Engineer: The target is a DUF2529 domain-containing protein from Bacillaceae, and its site mixes nonpolar side chains with charges of both signs. How does a binder cover the greasy parts while satisfying the polar ones?

The target sequence: MLKIFTTQLNGVFQKILKQEEVFEDASRFLAQAIVGEGKVYVHGAKEFSGIVSEIKYGEDTHQSFEPLFEESQMKSLSSVDRVLLFAKQADDEEVIQIANTLTKNGIGFVVVSTVIENDSLSDLADIFINYELTRKLVPTEEGDRIGLPTLLTGLFIYHCLLLTINEILADFE

The starting 66-residue minibinder: MRRRRLSKRELKALAIKYLAVGGIDASDIEEYLEEVRRKGRSPFSEEELREAFEELARLEAEEEAE

The predicted pose of the binder on its target:
């Protein structure tokens, strides 16, 4: 069971990493906030709300990364800031409302989600990263499936972005 | 909101680094500026970005010649 899960999960990670140009573009886009002495604000809907804990308490978190919301209110942003949004599906109503607000205020943002037909997030985002988790990973004896590691996959992307951003910033010391 | 008072030299240096980190090259600058005009996605004016790009391109040409 765990070997099947690990193998399938590694396959998801490899699909994500095939988006090489998208990852480079997203990392450079977010790094501009740091260079411009702004912030990268992060929000995750549903399971992805767990990413906020990594931002607050993680050993690797850059000091310019902050939660987008404080006490249920969106922080005040300017054009130097960038936003990173995680949505379980690209039609998530909460994340679309945030994206529309950011667009109206001229704030650039990256979305991490899955692509669905007629979604608006892939059109609204400055950069869209697919987290490639389309089904539960492990078959059961009953013939159904289990194991949909949504938050884990989001954290994988978060760390990949952070590592790439740090590499980019190191080139400009 | 986070843009503090900077000298002209400091502002130009920051804009140069901003463009360099973003990976903007000579073939992309006009497309980049058009998007900035349309979306308002930059803390720098179009003039500031253009001046910074010209300096970045000059510095890159000098580095390549060495």
């Amino acid at each position: 069971m765990l070997k099947i899960f690990t193998t399938q999960l590694n396959g998801v990670f490899q699909k994500i990493l095939k988006q090489e140009e998208v990852f480079e573009d997203a990392s450079r886009f977010l790094a501009q906030a740091i260079v411009g002495e702004g912030k990268v604000y992060v929000h995750g809907a549903k399971e992805f709300s767990g990413i906020v804990s990594e931002i607050k308490y993680g050993e690797d978190t850059h000091q310019s990364f902050e939660p987008l919301f404080e006490e249920s209110q969106m922080k005040s942003l300017s054009s130097v800031d960038r936003v990173l949004l995680f949505a379980k599906q690209a039609d998530d109503e909460e994340v679309i409302q945030i994206a529309n607000t950011l667009t109206k205020n001229g704030i650039g943002f990256v979305v991490v989600s899955t692509v669905i037909e007629n979604d608006s997030l892939s059109d609204l985002a400055d950069i869209f990263i697919n987290y490639e988790l389309t089904r539960k990973l492990v078959p059961t004896e009953e013939g159904d499936r289990i194991g949909l590691p949504t938050l884990l996959t989001g954290l994988f992307i978060y760390h990949c972005l952070l590592l790439t951003i740090n590499e980019i910033l190191a080139d400009f010391e | 909101m986070r843009r503090r008072r900077l000298s002209k030299r400091e502002l130009k240096a920051l804009a140069i680094k901003y463009l360099a980190v973003g990976g903007i090259d000579a073939s992309d600058i006009e497309e980049y500026l058009e998007e900035v005009r349309r979306k308002g996605r930059s803390p720098f004016s179009e003039e500031e970005l253009r001046e910074a790009f010209e300096e970045l391109a000059r510095l890159e040409a000098e580095e390549e010649a060495e």

Analyst: Initially, the binder's first helix lies against target Gln32, Val35 and Phe172, while a loop reaches target Arg82 and Asp126. All structures and outcomes here are computed, with nothing measured in a lab. Each candidate is made from and compared with the incumbent, the best design so far.

Engineer: Should I prioritize L14F+G22K+R41E+P43V? Binder Leu14 rests on target Val35, Gly22 grazes Arg28 and Gln32, Arg41 pairs with Asp126, and Pro43 sits against Val80.

Analyst: No, predicted binding falls sharply, and no reliable pose emerges. Glutamate may repel target Asp126, but the mutations cannot be judged separately.

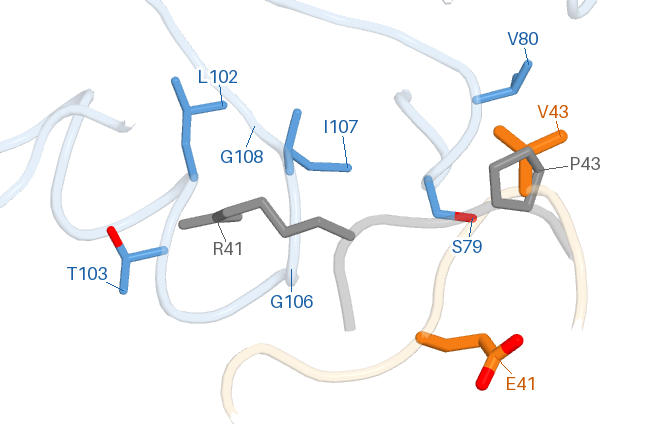
R41E+P43V overlaid on the earlier pose near target Val80 and Ile107, with old side chains gray, new ones orange and target residues blue. Only one of the repeated predictions is pictured each time, with dashes for its possible hydrogen bonds; the text goes by what most predictions agree on, which may be fewer bonds.

Engineer: Binder Tyr18 lies against target Gln32 and hydrogen-bonds to Arg82. Does Y18Q tighten or loosen binding?

Analyst: It loosens greatly in the prediction, leaving the placement uncertain. Glutamine probably cannot replace the ring's broad packing surface.

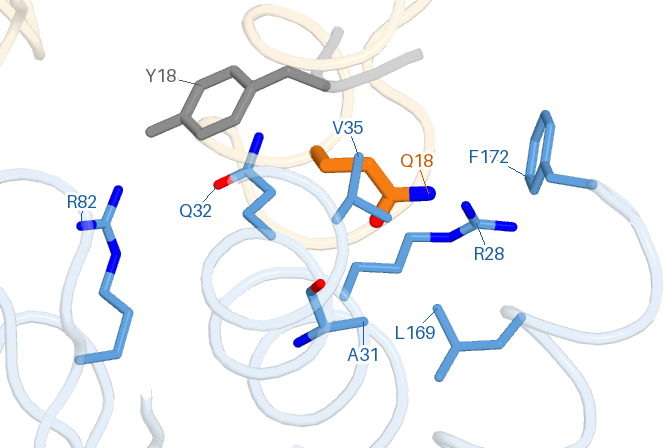
Y18Q overlaid on the earlier pose near target Gln32 and Arg82.

Engineer: Is E54A favourable or unfavourable? Glu54, in the binder's third helix, has no lasting target contact.

Analyst: Neither; it is predicted to be neutral. Alanine also stays clear of the target, and the starting design remains the incumbent.

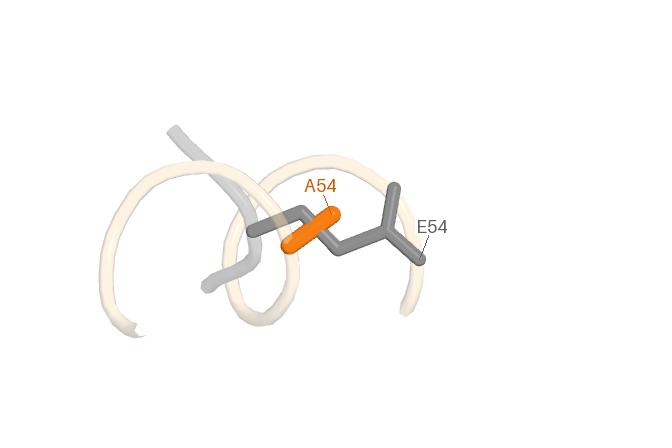
E54A, with no target residue close enough to draw.

Engineer: Binder loop residue Gly40 brushes target Ser79 and Gly106. Does G40S deserve priority?

Analyst: Not particularly; modelled binding is about the same. Serine only skims target Gly106, apparently adding little, so glycine stays.

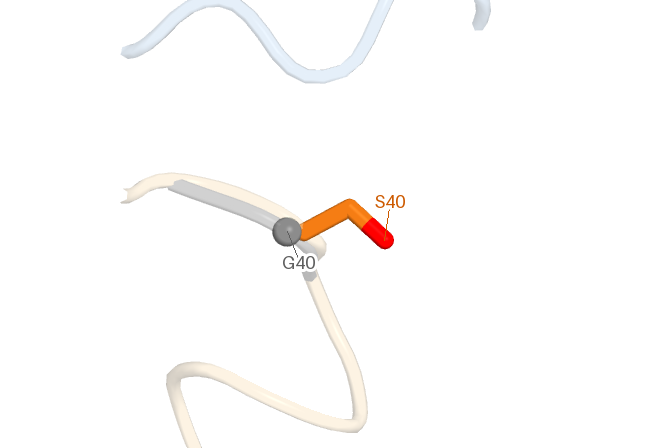
G40S, with no target residue in view.

Engineer: In M1S+L6Y+L14V+R41N, binder Met1 and Leu6 lack steady contacts, Leu14 meets target Val35, and Arg41 lies along target Ile107, Gly108 and Asp126. Tighter or looser?

Analyst: Tighter, by the prediction, and this becomes the incumbent. Binder Tyr6 hydrogen-bonds to target Glu37, Ser1 grazes Ser78 and Asp81, and Val14 just reaches Val35. Binder Asn41 keeps a backbone hydrogen bond to target Arg82 and replaces the Asp126 salt bridge with a hydrogen bond. The tyrosine may help, but no mutation is isolated.

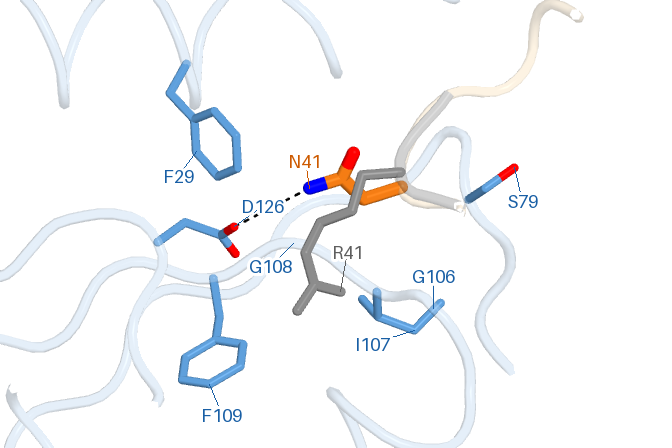
R41N beside target Ile107, Gly108 and Asp126.

Engineer: Binder Val21 nestles among target Ala31, Gln32, Val35 and Phe172. State whether V21L is favourable.

Analyst: Strongly unfavourable, as computed, with no dependable pose. The hollow probably fits valine too closely to take the longer leucine.

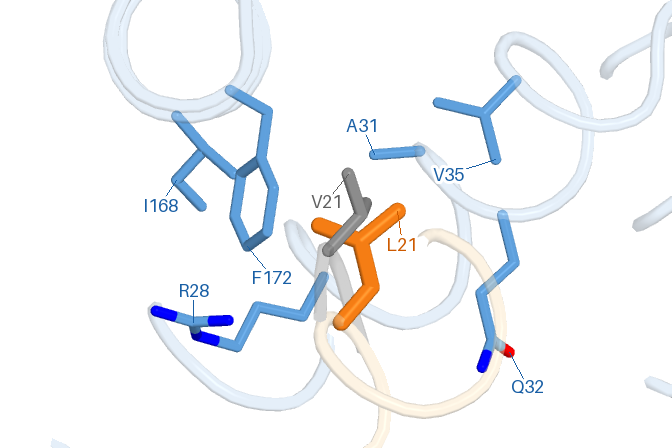
V21L among target Ala31, Gln32, Val35 and Phe172.

Engineer: Binder Asn41 bonds to target Arg82 and Asp126. Should I prioritize the reversion N41R?

Analyst: No, expected binding drops steeply, and the docking becomes uncertain. Arginine fits in the starting design, so its surroundings may matter, though the contacts do not explain the loss.

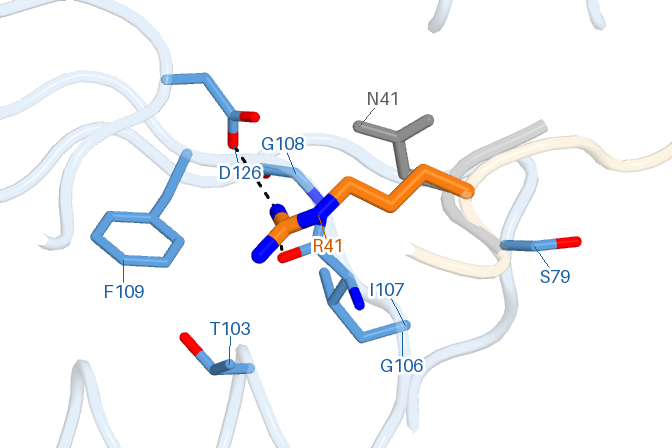
N41R near target Gly106, Ile107 and Asp126.

Engineer: In the incumbent, loop residue Arg4 forms a salt bridge with target Glu37. Does R4L tighten or loosen things?

Analyst: Binding is predicted to loosen. Leucine finds no steady partner, although binder Pro43 gains packing against target Ser79. Losing the charge pair is the likely cost.

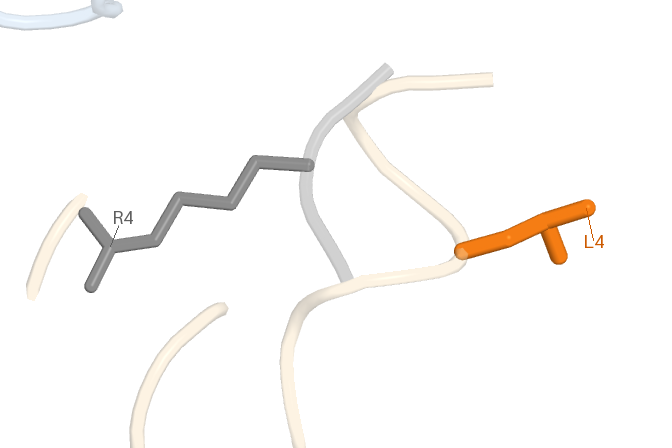
R4L with the old binder overlaid on the new pose and no target residue in view.

Engineer: Is Y18T favourable? It removes the binder ring that meets target Gln32 and Arg82.

Analyst: Very unfavourable in the prediction, with no trustworthy placement. Like glutamine, threonine can hydrogen-bond, so the missing aromatic surface seems the common problem.

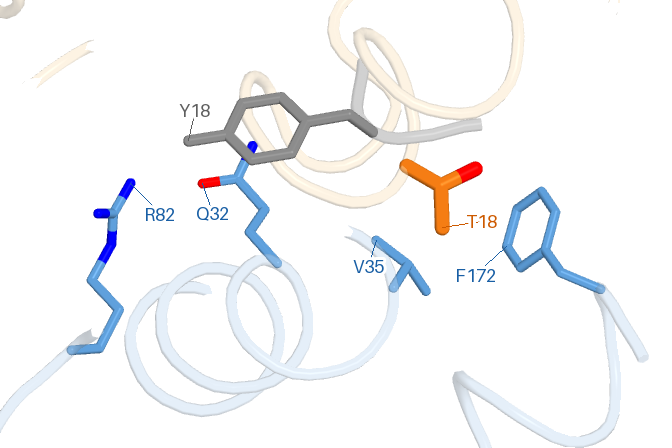
Y18T overlaid on the earlier pose near target Gln32, Val35 and Arg82.

Engineer: Lys39, in the binder's second helix, forms a salt bridge with target Asp126. Is K39Q worth prioritizing?

Analyst: No, computed binding falls a long way, and no clear pose remains. Binder Glu35 also sits near target Asp126, so lysine may be offsetting repulsion between the acids.

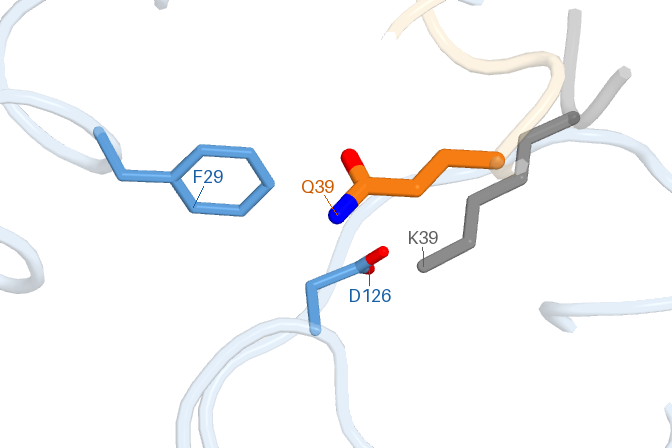
K39Q near target Phe29 and Asp126.

Engineer: Gly22, in the binder's first helix, lightly touches target Arg28 and Gln32. Is binding tighter or looser with G22Q?

Analyst: Much looser, as modelled, without a convincing pose. There may be little room for a long side chain, which also fits the earlier candidate containing G22K.

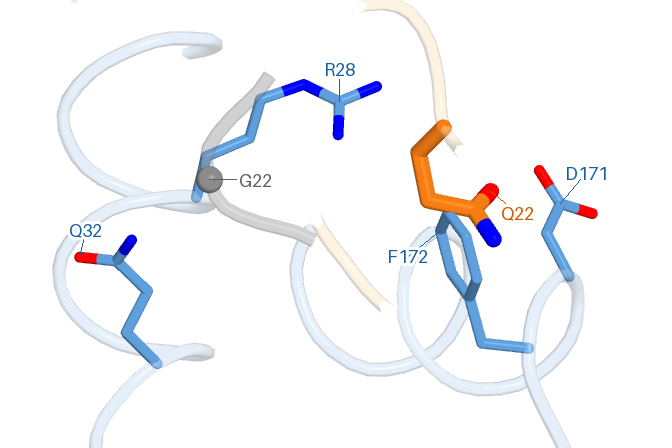
G22Q overlaid on the earlier pose near target Arg28 and Gln32.

Engineer: N41L replaces the binder amide that hydrogen-bonds to target Asp126. Favourable or unfavourable?

Analyst: Heavily unfavourable by prediction, and the placement is unresolved. Leucine is similar in size but offers no side-chain donor, probably leaving that carboxylate unsatisfied.

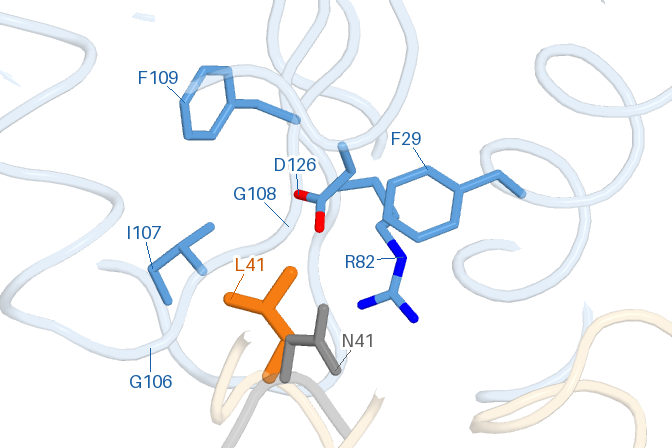
N41L overlaid on the earlier pose near target Arg82 and Asp126.

Engineer: Should I prioritize S1N+S42T? Binder Ser1 skims target Ser78 and Asp81, and Ser42 makes a backbone hydrogen bond to target Ser79.

Analyst: There is no particular reason to; predicted binding hardly changes, and the incumbent stays. Binder Asn1 has no stable contact, while Thr42 keeps the bond, which presumably depends little on the side chain.

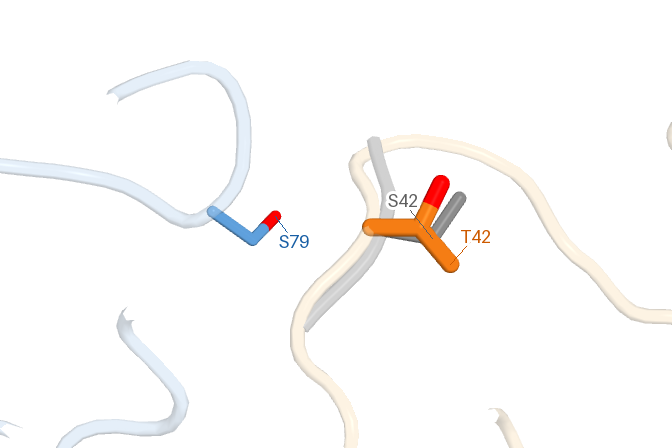
S42T beside target Ser79.

Engineer: Binder Val14 just reaches target Val35, and Tyr18 engages target Gln32 and Arg82. Does V14K+Y18F tighten or loosen binding?

Analyst: It tightens in the prediction, and both mutations carry forward. Binder Lys14 forms a salt bridge with target Glu37. Phe18 gives up the bond to target Arg82 but keeps the packing and backbone bond with Gln32. The hydroxyl thus seems dispensable, although neither mutation can take sole credit.

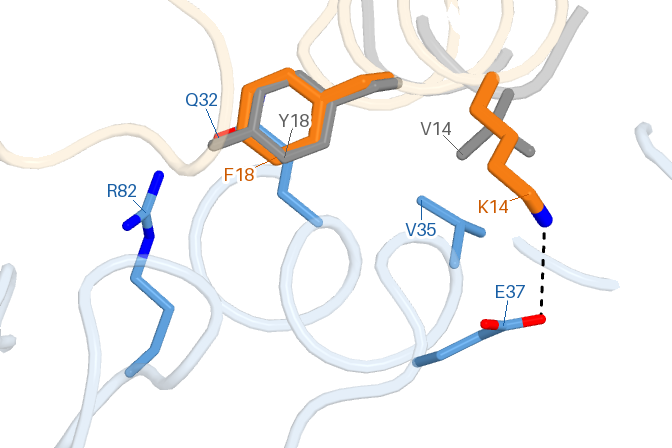
V14K+Y18F with target Gln32, Val35, Glu37 and Arg82.

Engineer: Binder Tyr6 bonds to target Glu37, and Asn41 to target Arg82 and Asp126. State whether Y6R+N41R is favourable.

Analyst: Unfavourable, as computed. Binder Arg6 holds no steady contact. Arg41 lies along target residues 106 to 108 and pairs with Asp126, but lacks the backbone bond to Arg82. Either lost bond could contribute.

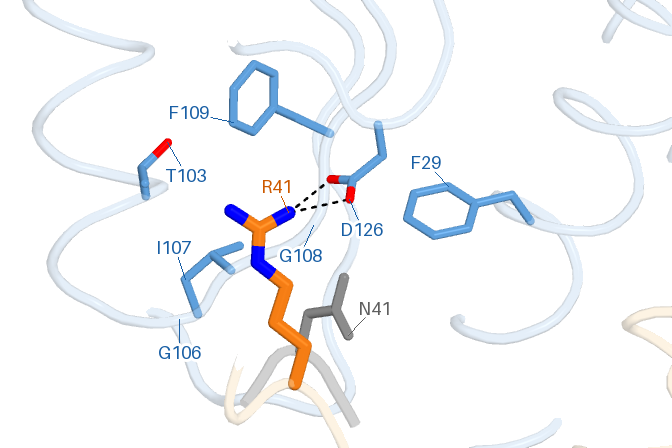
N41R near target Gly106, Ile107, Gly108 and Asp126.

Engineer: Should I prioritize N41R alone on this incumbent, where Asn41 still bonds to target Arg82 and Asp126?

Analyst: Yes, predicted binding rises, making this the incumbent. Binder Arg41 keeps the backbone bond to target Arg82, stretches along residues 106 to 108, bonds to the backbones of Gly106 and Ile107, and pairs with Asp126. Binder Lys39 loses its bridge to that aspartate, while Lys17 gains packing against target Phe172.

This points to Y6R as the previous candidate's liability. And since N41R fares badly before V14K+Y18F, its value appears to depend on one or both of those mutations.

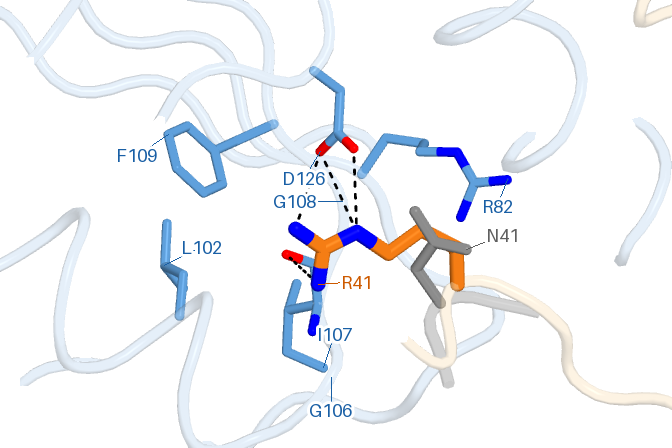
N41R with target Arg82, Gly106, Ile107 and Asp126.

Engineer: Ile29, in the binder's second helix, has no persistent target contact. Tighter or looser with I29K?

Analyst: Tighter, as modelled, so it joins the incumbent. Lysine has no steady target partner either, and the contacts leave this gain unexplained.

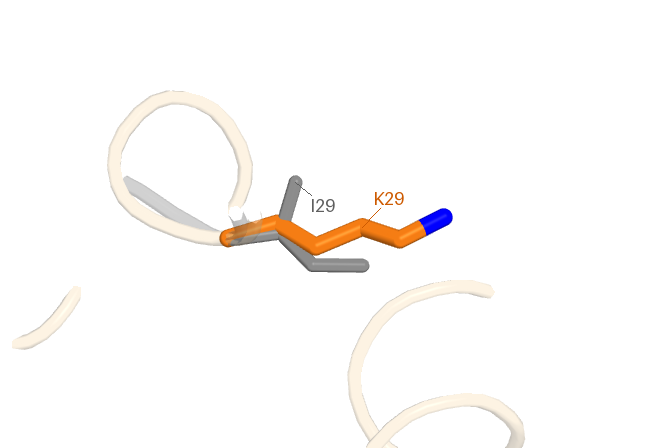
I29K, with no target residue near enough to show.

Engineer: Binder Phe18 rests against target Gln32. Is restoring the hydroxyl with F18Y favourable or unfavourable?

Analyst: Strongly unfavourable in the prediction. Tyrosine keeps the Gln32 contacts, touches target Gly36 and bonds to Arg82. However, binder Arg41 loses its backbone bonds to target Arg82 and Gly106, along with packing it has against Phe29. The hydroxyl may disturb the loop's seating around Arg82. That could also explain the poor result for N41R alongside Tyr18, though the starting design does accommodate both.

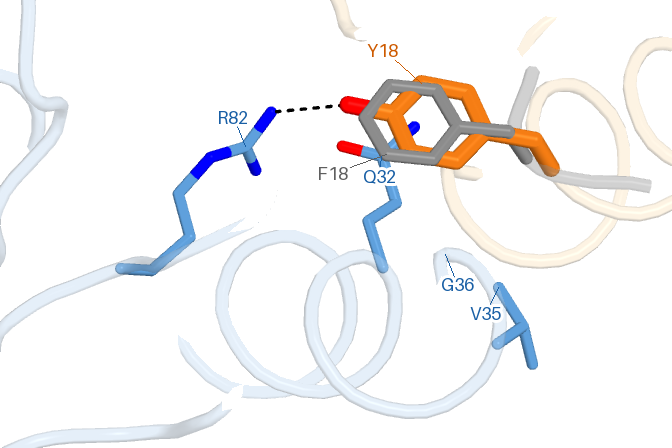
F18Y near target Gln32, Gly36 and Arg82.

Engineer: Binder loop residue Asp25 makes no regular target contact. Does D25G merit priority?

Analyst: Not especially; expected binding is essentially unchanged. Glycine likewise stays out of the interface, and the mutation is not kept.

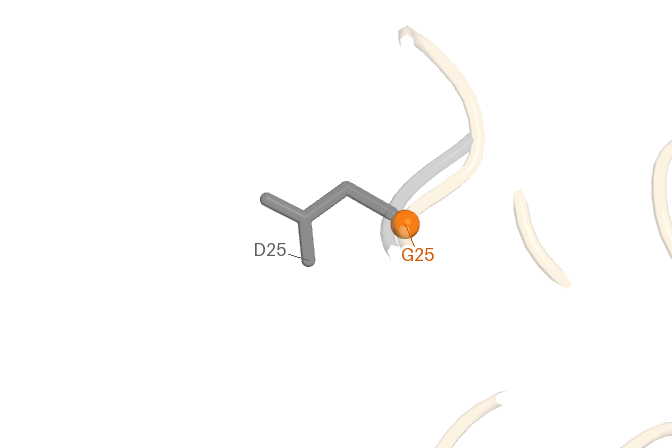
D25G, with no target residue within drawing range.

Engineer: Which design comes out best overall?

Analyst: The one carrying M1S+L6Y+L14K+Y18F+I29K, with Arg41 restored. Its predicted binding is far better than the start's, and its interface is modelled with confidence.

Its sequence: SRRRRYSKRELKAKAIKFLAVGGIDASDKEEYLEEVRRKGRSPFSEEELREAFEELARLEAEEEAE

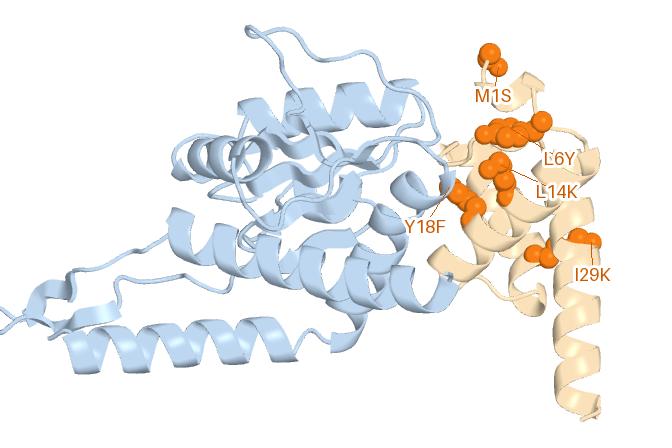
The whole final complex, with the target pale blue, the binder pale orange and side chains that differ from the start as orange spheres.

Engineer: So what does this target want from a binder?

Analyst: On the first helix, the predictions favour compact Val21 among target Ala31, Gln32, Val35 and Phe172, flanked by small Ala20 and Gly22, and an aromatic ring at 18 against target Gln32. They favour partners for target Glu37, here binder Tyr6 and Lys14, and keeping binder Arg4 and Lys29.

In the loop, they favour Arg41 reaching target Asp126 and the backbone around Ile107, in the company of binder Lys14 and Phe18. With Val14 and Tyr18, asparagine does better there. Binder Ser42 and Pro43 add contacts to target Ser79 and Val80.

They disfavour leucine at binder position 21 or 41, a long side chain at 22, arginine at 6, losing the ring at 18, and neutralizing Lys39 while it pairs with target Asp126. Alongside Arg41, they also disfavour tyrosine at 18, whose extra hydrogen bond appears to come at the loop's expense.